Designing a minibinder for a Skp1_POZ domain-containing protein

The surface this binder covers is a mostly helical patch on a Skp1_POZ domain-containing protein from the tapeworm Hymenolepis diminuta. Leucines and aromatic rings make up much of it, with aspartates and other polar residues among them. The binder, 83 residues long, lays its second and third helices across the patch. Nothing here is measured: structures and outcomes alike are computed predictions.

Target sequence: MRVKFRTSDKQIICLGNDVLSKMKLLRRYVDSERKYIEADEIIEDLPFLHSAEVQLIKRWCDLHKNNPENEKSAANDRAFFEQNRPYILNILDAAFKLEIDSLLDACILYLDDELQKGNFEEVWQRFFGLM

Starting binder: MTKKEIAEELGEKYLEKMLEIIEDFKENGGDIEEFYYELLDIIDKVREHKNESDDKDEKEALKETIKKLVFERFMALFDYANQ

Predicted complex (target, then binder):
């Protein structure tokens, strides 16, 4: 099953079941609304998410598509959050709003670990000094 | 009450305490470095309790509390940085 969404920046993004299954909010919405008109190509509004945020979430979902819980999954999570540190708040907010529990948990664990590495000045510079 | 239920109730009290400290800081201000460590102390107390526990369900409940506390602390520090 694939569903089209219109993002806050008016981009049309198609999400398949592999991504939708992790987004509990959208899964409930699609299940509720699609029972009546399954054959129609309906574009749903997703006004609280920018297309860039959706792409980041899709990349994270791809890293976890065939990955059981193991060291490679944890290393991939760390690399993902390191690469996207300037957007960490956006990722947190999106995961919370979409109820992507695994992404939210992974992000919080990353933050817990990173906020313990160093003194106040070091942590502040790492996460808040460029703001 | 089970150990799990006691831990969940304690976690709620720690969360309430953290939120009160955050609200007081927003209203009355203060030193950001002291605020940063004050919130960390709450997380560290819960983490110490979790590490000392030998009950799997208690540890899981405390782990969930720690996640909530880390989230709230990060959001509070971020809000300060963007004033």
């Amino acid at each position: 099953m694939r569903v089209k969404f219109r993002t806050s920046d008016k981009q049309i993004i198609c999400l398949g079941n592999d991504v939708l299954s992790k987004m509990k909010l959208l899964r409930r919405y699609v299940d509720s609304e699609r029972k009546y008109i399954e054959a129609d190509e309906i574009i749903e509004d997703l006004p609280f998410l920018h297309s860039a945020e959706v792409q980041l979430i899709k990349r994270w979902c791809d890293l976890h598509k065939n990955n059981p819980e193991n060291e490679k999954s944890a290393a991939n999570d760390r690399a993902f959050f390191e690469q996207n540190r300037p957007y960490i708040l956006n990722i947190l907010d999106a995961a919370f709003k979409l109820e992507i529990d695994s992404l939210l948990d992974a992000c919080i664990l990353y933050l817990d670990d990173e906020l313990q590495k160093g003194n106040f000045e070091e942590v502040w510079q790492r996460f808040f000094g460029l703001m | 009450m089970t150990k799990k239920e006691i831990a969940e109730e304690l976690g709620e009290k720690y969360l309430e305490k953290m939120l009160e400290i955050i609200e007081d800081f927003k209203e009355n201000g203060g030193d950001i470095e002291e605020f940063y460590y004050e919130l960390l102390d709450i997380i560290d107390k819960v983490r110490e309790h979790k590490n000392e526990s030998d009950d799997k369900d208690e540890k899981e409940a405390l782990k969930e509390t720690i996640k909530k506390l880390v989230f709230e602390r990060f959001m509070a520090l971020f809000d300060y940085a963007n004033q």

Every swap is made in the binder, on the best design so far, called the incumbent. Residues named here with numbers above 83 all belong to the target.

1. Does leucine in place of Lys63 damage the interface? No, it is predicted to benefit binding. Position 63 lies in the third helix, and neither side chain makes lasting contact with the target. Elsewhere, the binder's Phe74 loses touch with the target's Phe127, so the contacts do not explain the gain. Leucine suits helices and may steady the binder itself. This design becomes the incumbent, and Leu63 is carried forward.

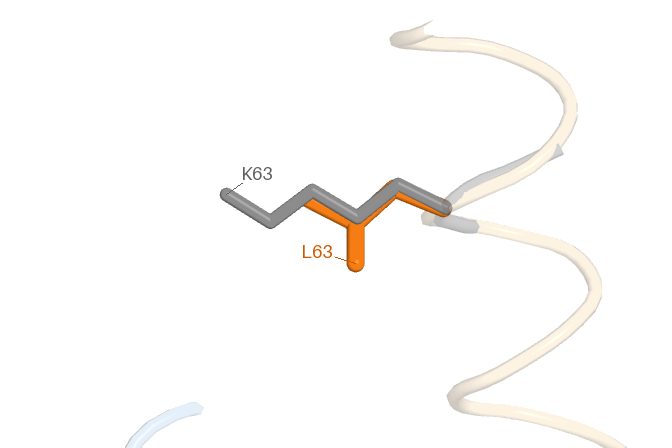
Leucine (orange) in place of Lys63 (gray), with no target residue near enough to appear in the blue used for the target in close-ups. These views use one predicted model apiece and draw its polar contacts as dashes; the text goes by what most predictions agree on, which may be fewer bonds.

2. Would tryptophan in place of Phe78 hurt the binder's grip? No, predicted binding holds steady. Either ring at this third-helix position rests against the target's Leu89 and Phe128. The binder's Phe71 also reaches Leu104, and Phe74 regains Phe127, but neither these additions nor the larger ring brings a clear advantage. The incumbent keeps Phe78.

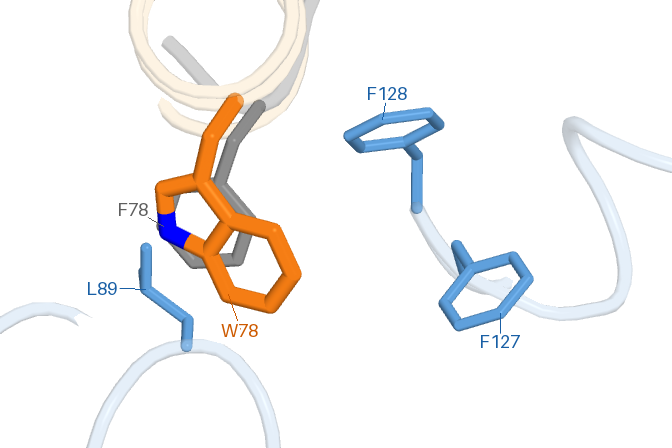
Tryptophan in place of Phe78, with the target's Leu89, Phe127 and Phe128.

3. Will threonine in place of Arg47 let the binder engage the target more strongly? No, far less strongly, according to the prediction. Arginine reaches from the second helix to form a salt bridge with the target's Asp112, whereas short, uncharged threonine finds no regular partner. Packing also changes along the third helix, with both gains and losses. The missing charge pair is the likeliest cause, and the swap is dropped.

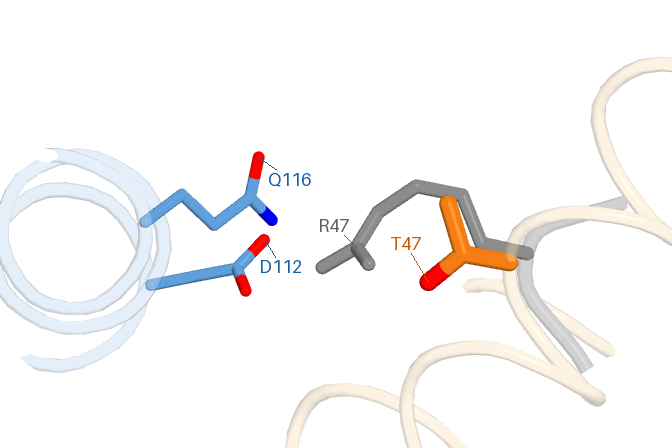
Threonine in place of Arg47, with the target's Asp112 and Gln116.

4. In which direction does phenylalanine in place of Arg47 push binding? Steeply downward, as modelled. This design cannot be placed reliably on the target, so its contacts are unknown. Phenylalanine offers bulk but no positive charge for the target's Asp112. With a small polar residue and a large nonpolar one both faring badly, arginine's charge and reach appear to be what matters. Arg47 stays.

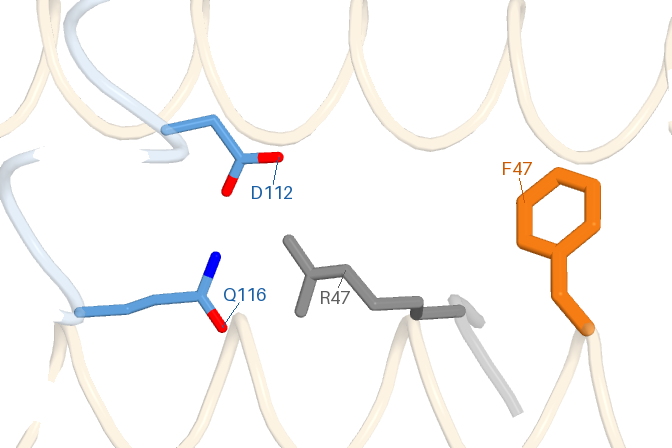
Phenylalanine in place of Arg47, overlaid on the incumbent's pose beside the target's Asp112 and Gln116.

5. Could methionine in place of Phe74 give the binder a tighter hold? No, the expected hold stays similar. From the third helix, phenylalanine nestles among the target's Leu89, Leu92, Leu111, Leu115 and Phe128. Methionine keeps Leu111, Leu115 and Phe128, which suggests that a flexible, oily chain fills enough of this hollow to stand in for a ring. The incumbent is unchanged.

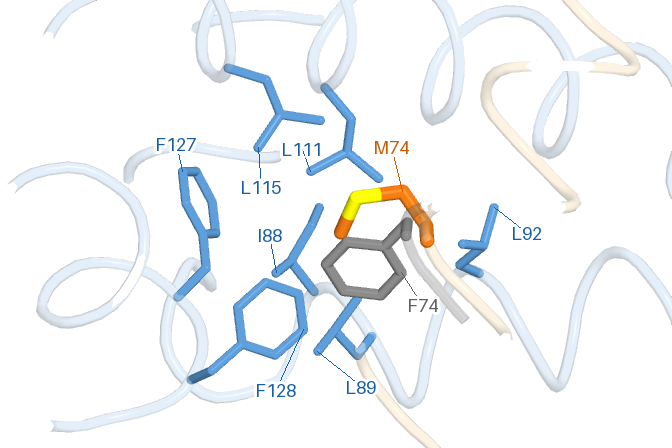
Methionine in place of Phe74, among target residues including Leu89, Leu92, Leu111, Leu115 and Phe128.

6. Does alanine in place of Tyr80 help or hurt? It hurts predicted binding badly. Near the end of the third helix, tyrosine lies against the target's Trp124. The alanine design yields no trustworthy arrangement of the complex to inspect, but a methyl group presumably cannot cover tryptophan's broad surface as a ring does. Tyr80 is retained.

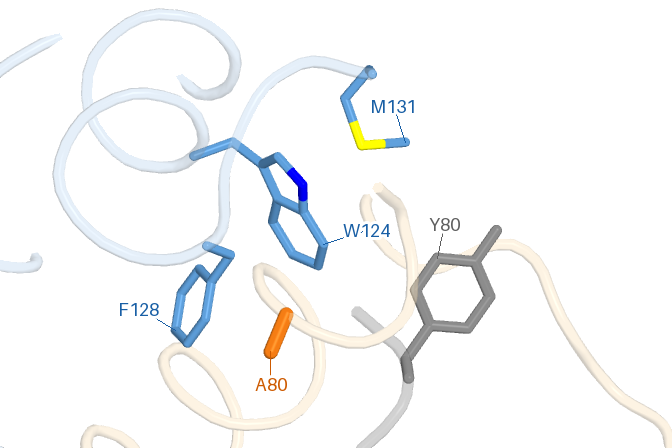
Alanine in place of Tyr80, overlaid on the incumbent's pose with the target's Trp124, Phe128 and Met131.

7. Does arginine in place of Asp44 damage the interface? No, binding is expected to hold. Aspartate, in the second helix, only grazes the target's Gln116, and arginine settles against nothing on the target. The position seems too peripheral for even a reversal of charge to matter much. The incumbent stands.

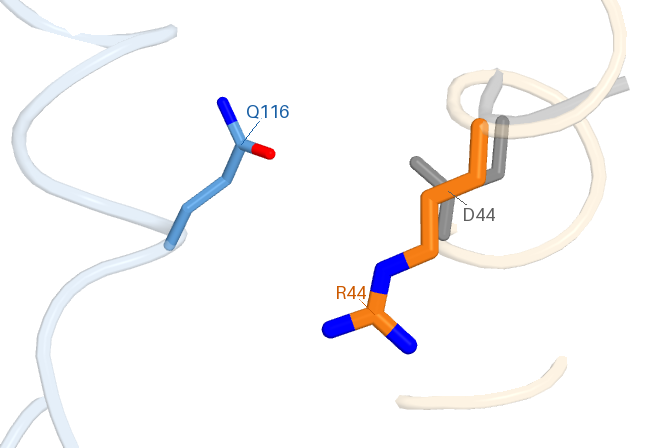
Arginine in place of Asp44, with the target's Gln116.

8. Would tyrosine in place of Val70 hurt the binder's grip? Yes, it is predicted to weaken binding greatly. Valine, in the third helix, fits against the target's Ile108, Leu111 and Asp112. Tyrosine keeps Ile108 and Asp112, even adding a hydrogen bond to the latter, but loses Leu111. The binder's Tyr36 also gives up its hydrogen bond to the backbone of Leu115. The ring is probably too bulky for this close approach, whatever the new bond offers. Val70 stays.

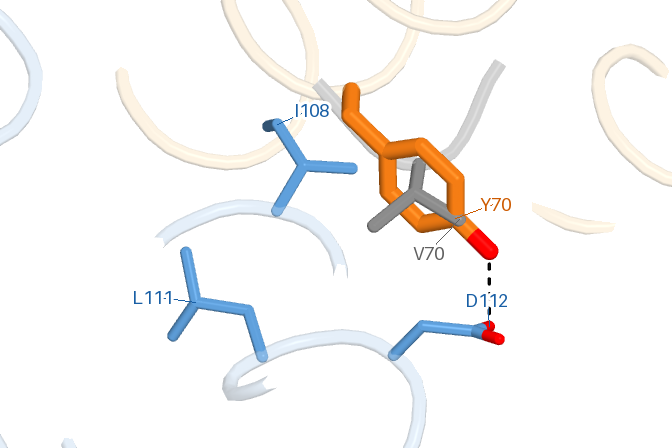
Tyrosine in place of Val70, with the target's Ile108, Leu111 and Asp112.

9. Will glutamate in place of Phe78 let the binder engage more strongly? No, about as strongly in the prediction. Despite its charge, glutamate still lies against the target's Leu89 and Phe128, perhaps using its carbon stem while the acidic tip faces water. Elsewhere, the binder's Val70 parts from Leu111 and Ala81 from Trp124 without evident cost. The swap is not adopted.

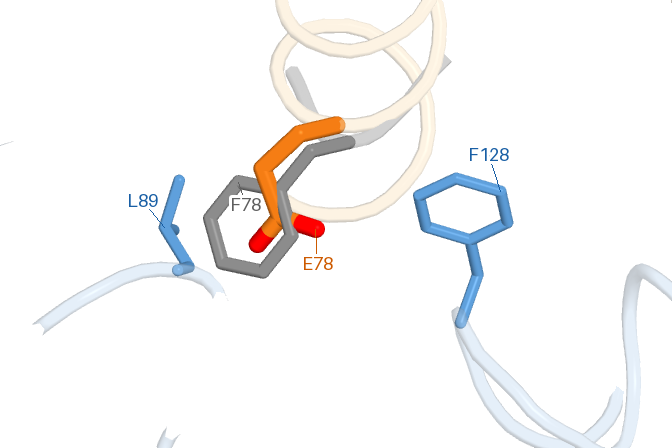
Glutamate in place of Phe78, with the target's Leu89 and Phe128.

10. In which direction does arginine in place of Phe78 push binding? Downward, as computed. Arginine keeps the target's Leu89 but loses Phe128, which phenylalanine, tryptophan and glutamate all reach. The binder's Val70 also leaves Leu111, and Met75 leaves Leu89. Since glutamate is tolerated, simply carrying a charge is unlikely to be the trouble; poorer packing or the positive sign may be. Phe78 remains.

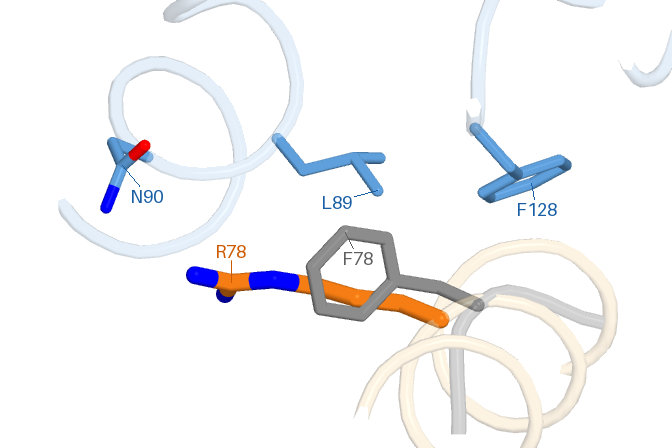
Arginine in place of Phe78, with the target's Leu89, Asn90 and Phe128.

11. Could tyrosine in place of Phe78 give the binder a tighter hold? No, the modelled hold is much the same. Tyrosine meets the target's Leu89 and Phe128 just as phenylalanine does, and the other contacts are undisturbed. Its extra hydroxyl apparently neither contributes nor gets in the way, so the incumbent stays.

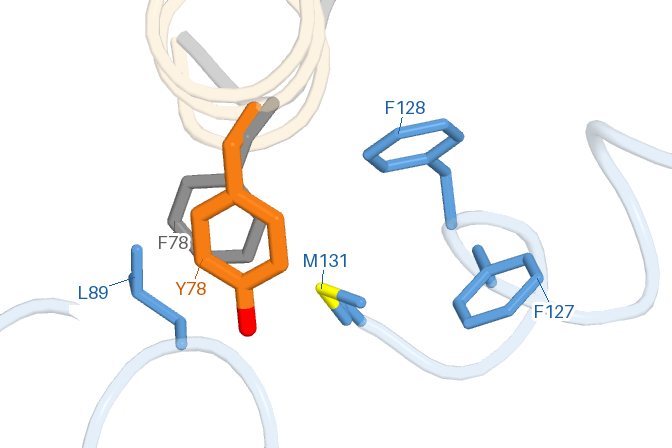
Tyrosine in place of Phe78, with the target's Leu89, Phe127, Phe128 and Met131.

12. Does aspartate in place of Tyr80 help or hurt? It hurts, and the predicted loss is large. The ring that lies against the target's Trp124 is gone, and no dependable placement of the binder emerges. A short, charged side chain is a poor partner for tryptophan's largely nonpolar face. Together with the alanine result, this points to the loss of the large ring as the shared cause. Tyr80 stays.

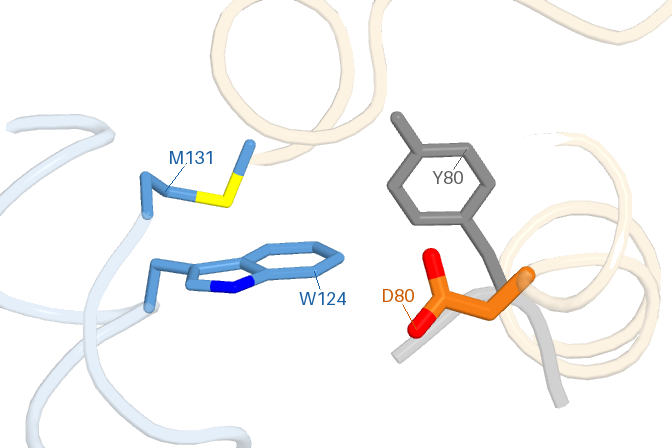
Aspartate in place of Tyr80, overlaid on the incumbent's pose with the target's Trp124 and Met131.

13. Does leucine in place of Phe74 damage the interface? No, binding is predicted to hold. Leucine retains the target's Leu92 and Leu111 but no longer reaches Leu89, Leu115 or Phe128. Among other shifts, the binder's Tyr36 loses its hydrogen bond to the backbone of Leu115, while Phe71 gains Leu104. The thinner contacts would suggest a cost, yet as with methionine, a sizeable hydrophobic side chain seems to suffice. The incumbent keeps Phe74.

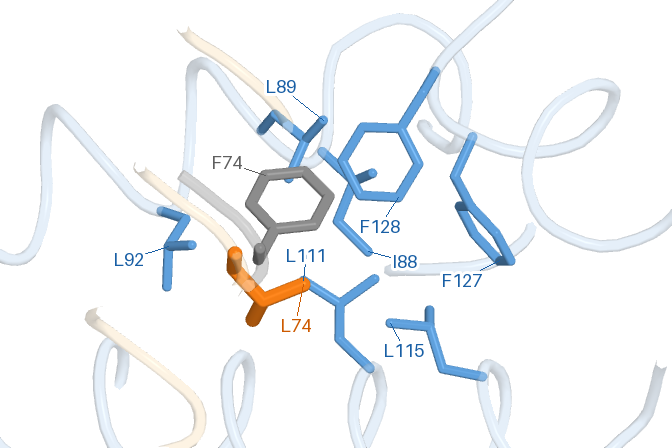
Leucine in place of Phe74, among target residues including Leu89, Leu92, Leu111, Leu115 and Phe128.

14. Would asparagine in place of Arg73 hurt the binder's grip? No, it is predicted to improve it. Both residues merely brush the target's Leu115 from the third helix, and the changes lie elsewhere. The binder's Tyr36 trades its hydrogen bond to the backbone of Leu115 for packing against that residue, Arg47 gains Gln116, and Phe71 gains Leu104, while Phe74 loses Leu92 and Met75 loses Leu89. A shorter, neutral side chain may let its neighbours settle better, though the contacts do not establish this. The design becomes the incumbent, carrying Leu63 and Asn73.

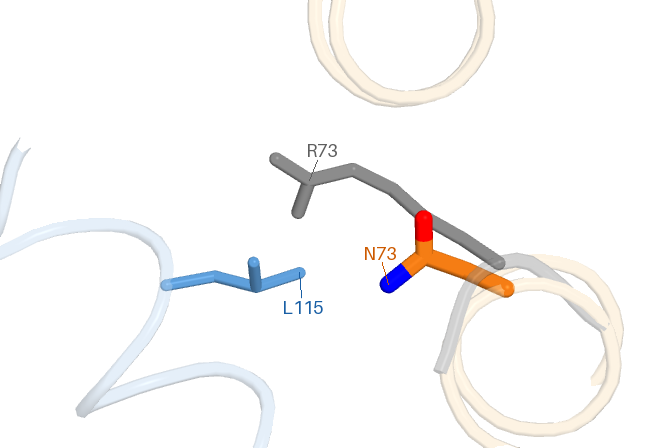
Asparagine in place of Arg73, with the target's Leu115.

15. Will proline in place of Ile32 let the binder engage more strongly? No, computed binding is about as strong. Isoleucine leans on the target's Phe120 and Trp124, whereas proline only skims Phe120. Position 32 is near the start of the second helix, where proline is often tolerated, and neighbouring binder residues may cover those rings well enough. The incumbent is unchanged.

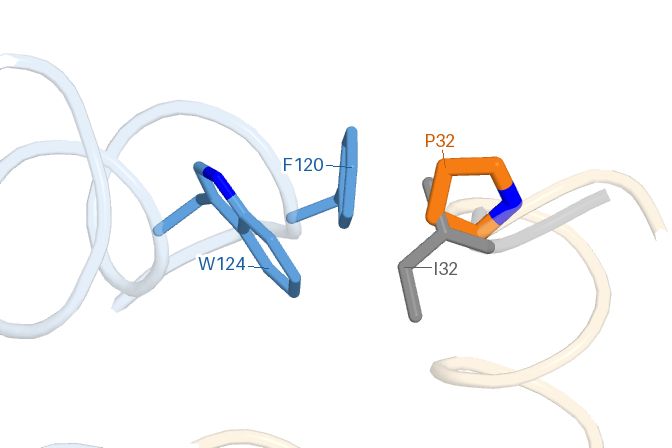
Proline in place of Ile32, with the target's Phe120 and Trp124.

16. In which direction does lysine in place of Leu77 push binding? Sharply downward, by prediction. Leucine, in the third helix, tucks against the target's Trp124 and Phe128. Lysine keeps no lasting contact with the target, the binder shifts position, and its Phe74 loses Val123. The likely reason is the cost of burying a charge where a nonpolar side chain meets aromatic rings. Leu77 stays.

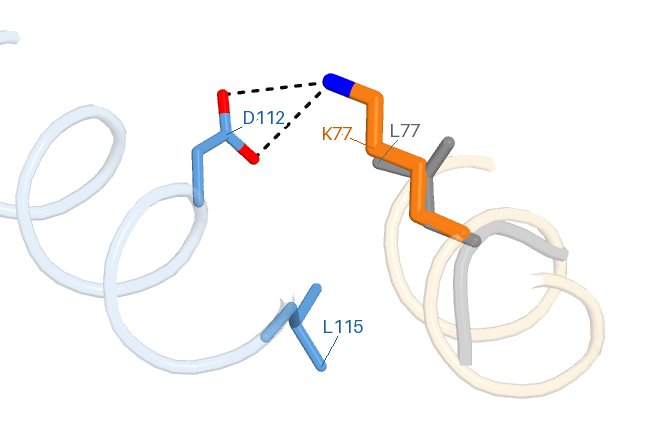
Lysine in place of Leu77, with the old binder overlaid on the new pose beside the target's Asp112 and Leu115.

17. Could proline in place of Lys67 give the binder a tighter hold? No, the predicted hold stays similar. Lysine lies along the target's Asp105, Ile108 and Leu109 and forms a salt bridge with Asp105, while proline scarcely reaches Ile108. Proline might also be expected to strain the third helix, so the contacts leave this tolerance unexplained. The salt bridge appears dispensable, but the swap offers no gain and is set aside.

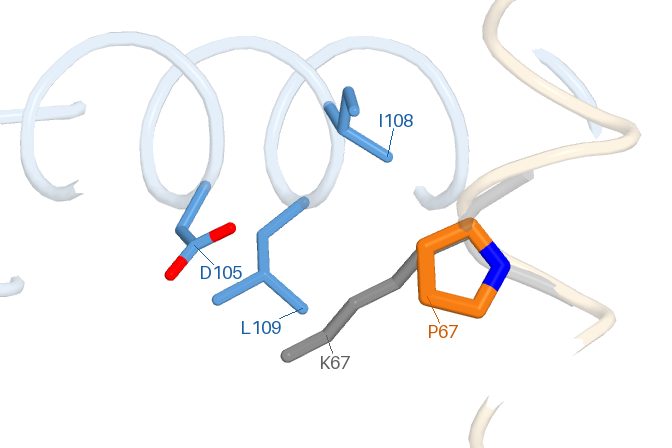
Proline in place of Lys67, with the target's Asp105, Ile108 and Leu109.

18. Does tyrosine in place of Ile66 help or hurt? Neither, as modelled. Isoleucine, in the third helix, has only glancing contact with the target's Asp112; tyrosine rests against it and forms a hydrogen bond. Meanwhile the binder's Phe71 loses Ile108 and Phe74 loses Val123. These changes may cancel, or the bond may add little at an aspartate already paired with Arg47. Ile66 stays.

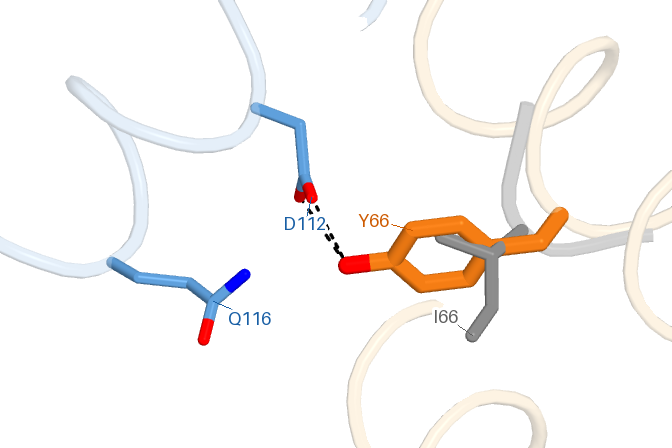
Tyrosine in place of Ile66, with the target's Asp112 and Gln116.

The best design overall is the fourteenth, with leucine in place of Lys63 and asparagine in place of Arg73. It is predicted to bind far better than the starting design, and its interface is modelled with confidence.

Final binder: MTKKEIAEELGEKYLEKMLEIIEDFKENGGDIEEFYYELLDIIDKVREHKNESDDKDEKEALLETIKKLVFENFMALFDYANQ

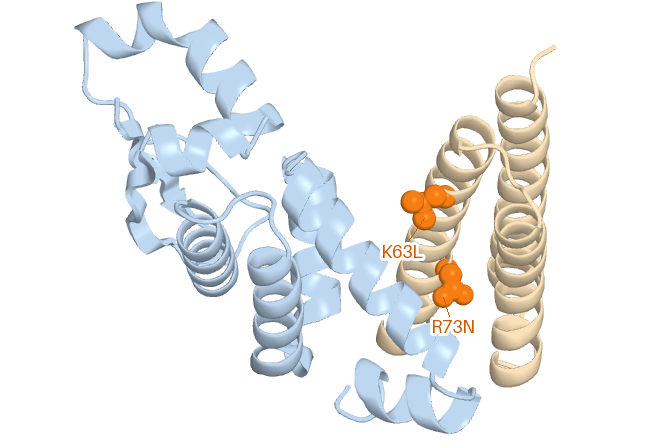
The whole final complex, with the target pale blue, the binder pale orange, and the changed side chains Leu63 and Asn73 as orange spheres.

The predictions favor a binder that covers the target's hydrophobic patch while pairing a long, positive side chain, Arg47, with the target's Asp112. On the third helix they favor compact Val70 against Ile108 and Asp112, nonpolar Leu77 against Trp124 and Phe128, and the large ring of Tyr80 against Trp124. The binder's Tyr36 and Tyr37 around Phe120, and Phe71 and Ala81 along the third helix, also line the modelled interface, though no swap tests them.

There is more freedom at binder position 74, where phenylalanine, methionine and leucine perform alike, and at 78, which accepts aromatic rings or glutamate. Positions 32, 44, 66 and 67 each tolerate the swap tried there. The predicted gains come from Leu63 and Asn73, both neutral replacements for positive residues that have little or no contact with the target, so positions beside the interface deserve attention too. The predictions argue against giving up the charge at 47, crowding 70 with a ring, putting a positive charge at 77 or 78, and replacing the ring at 80 with a short side chain.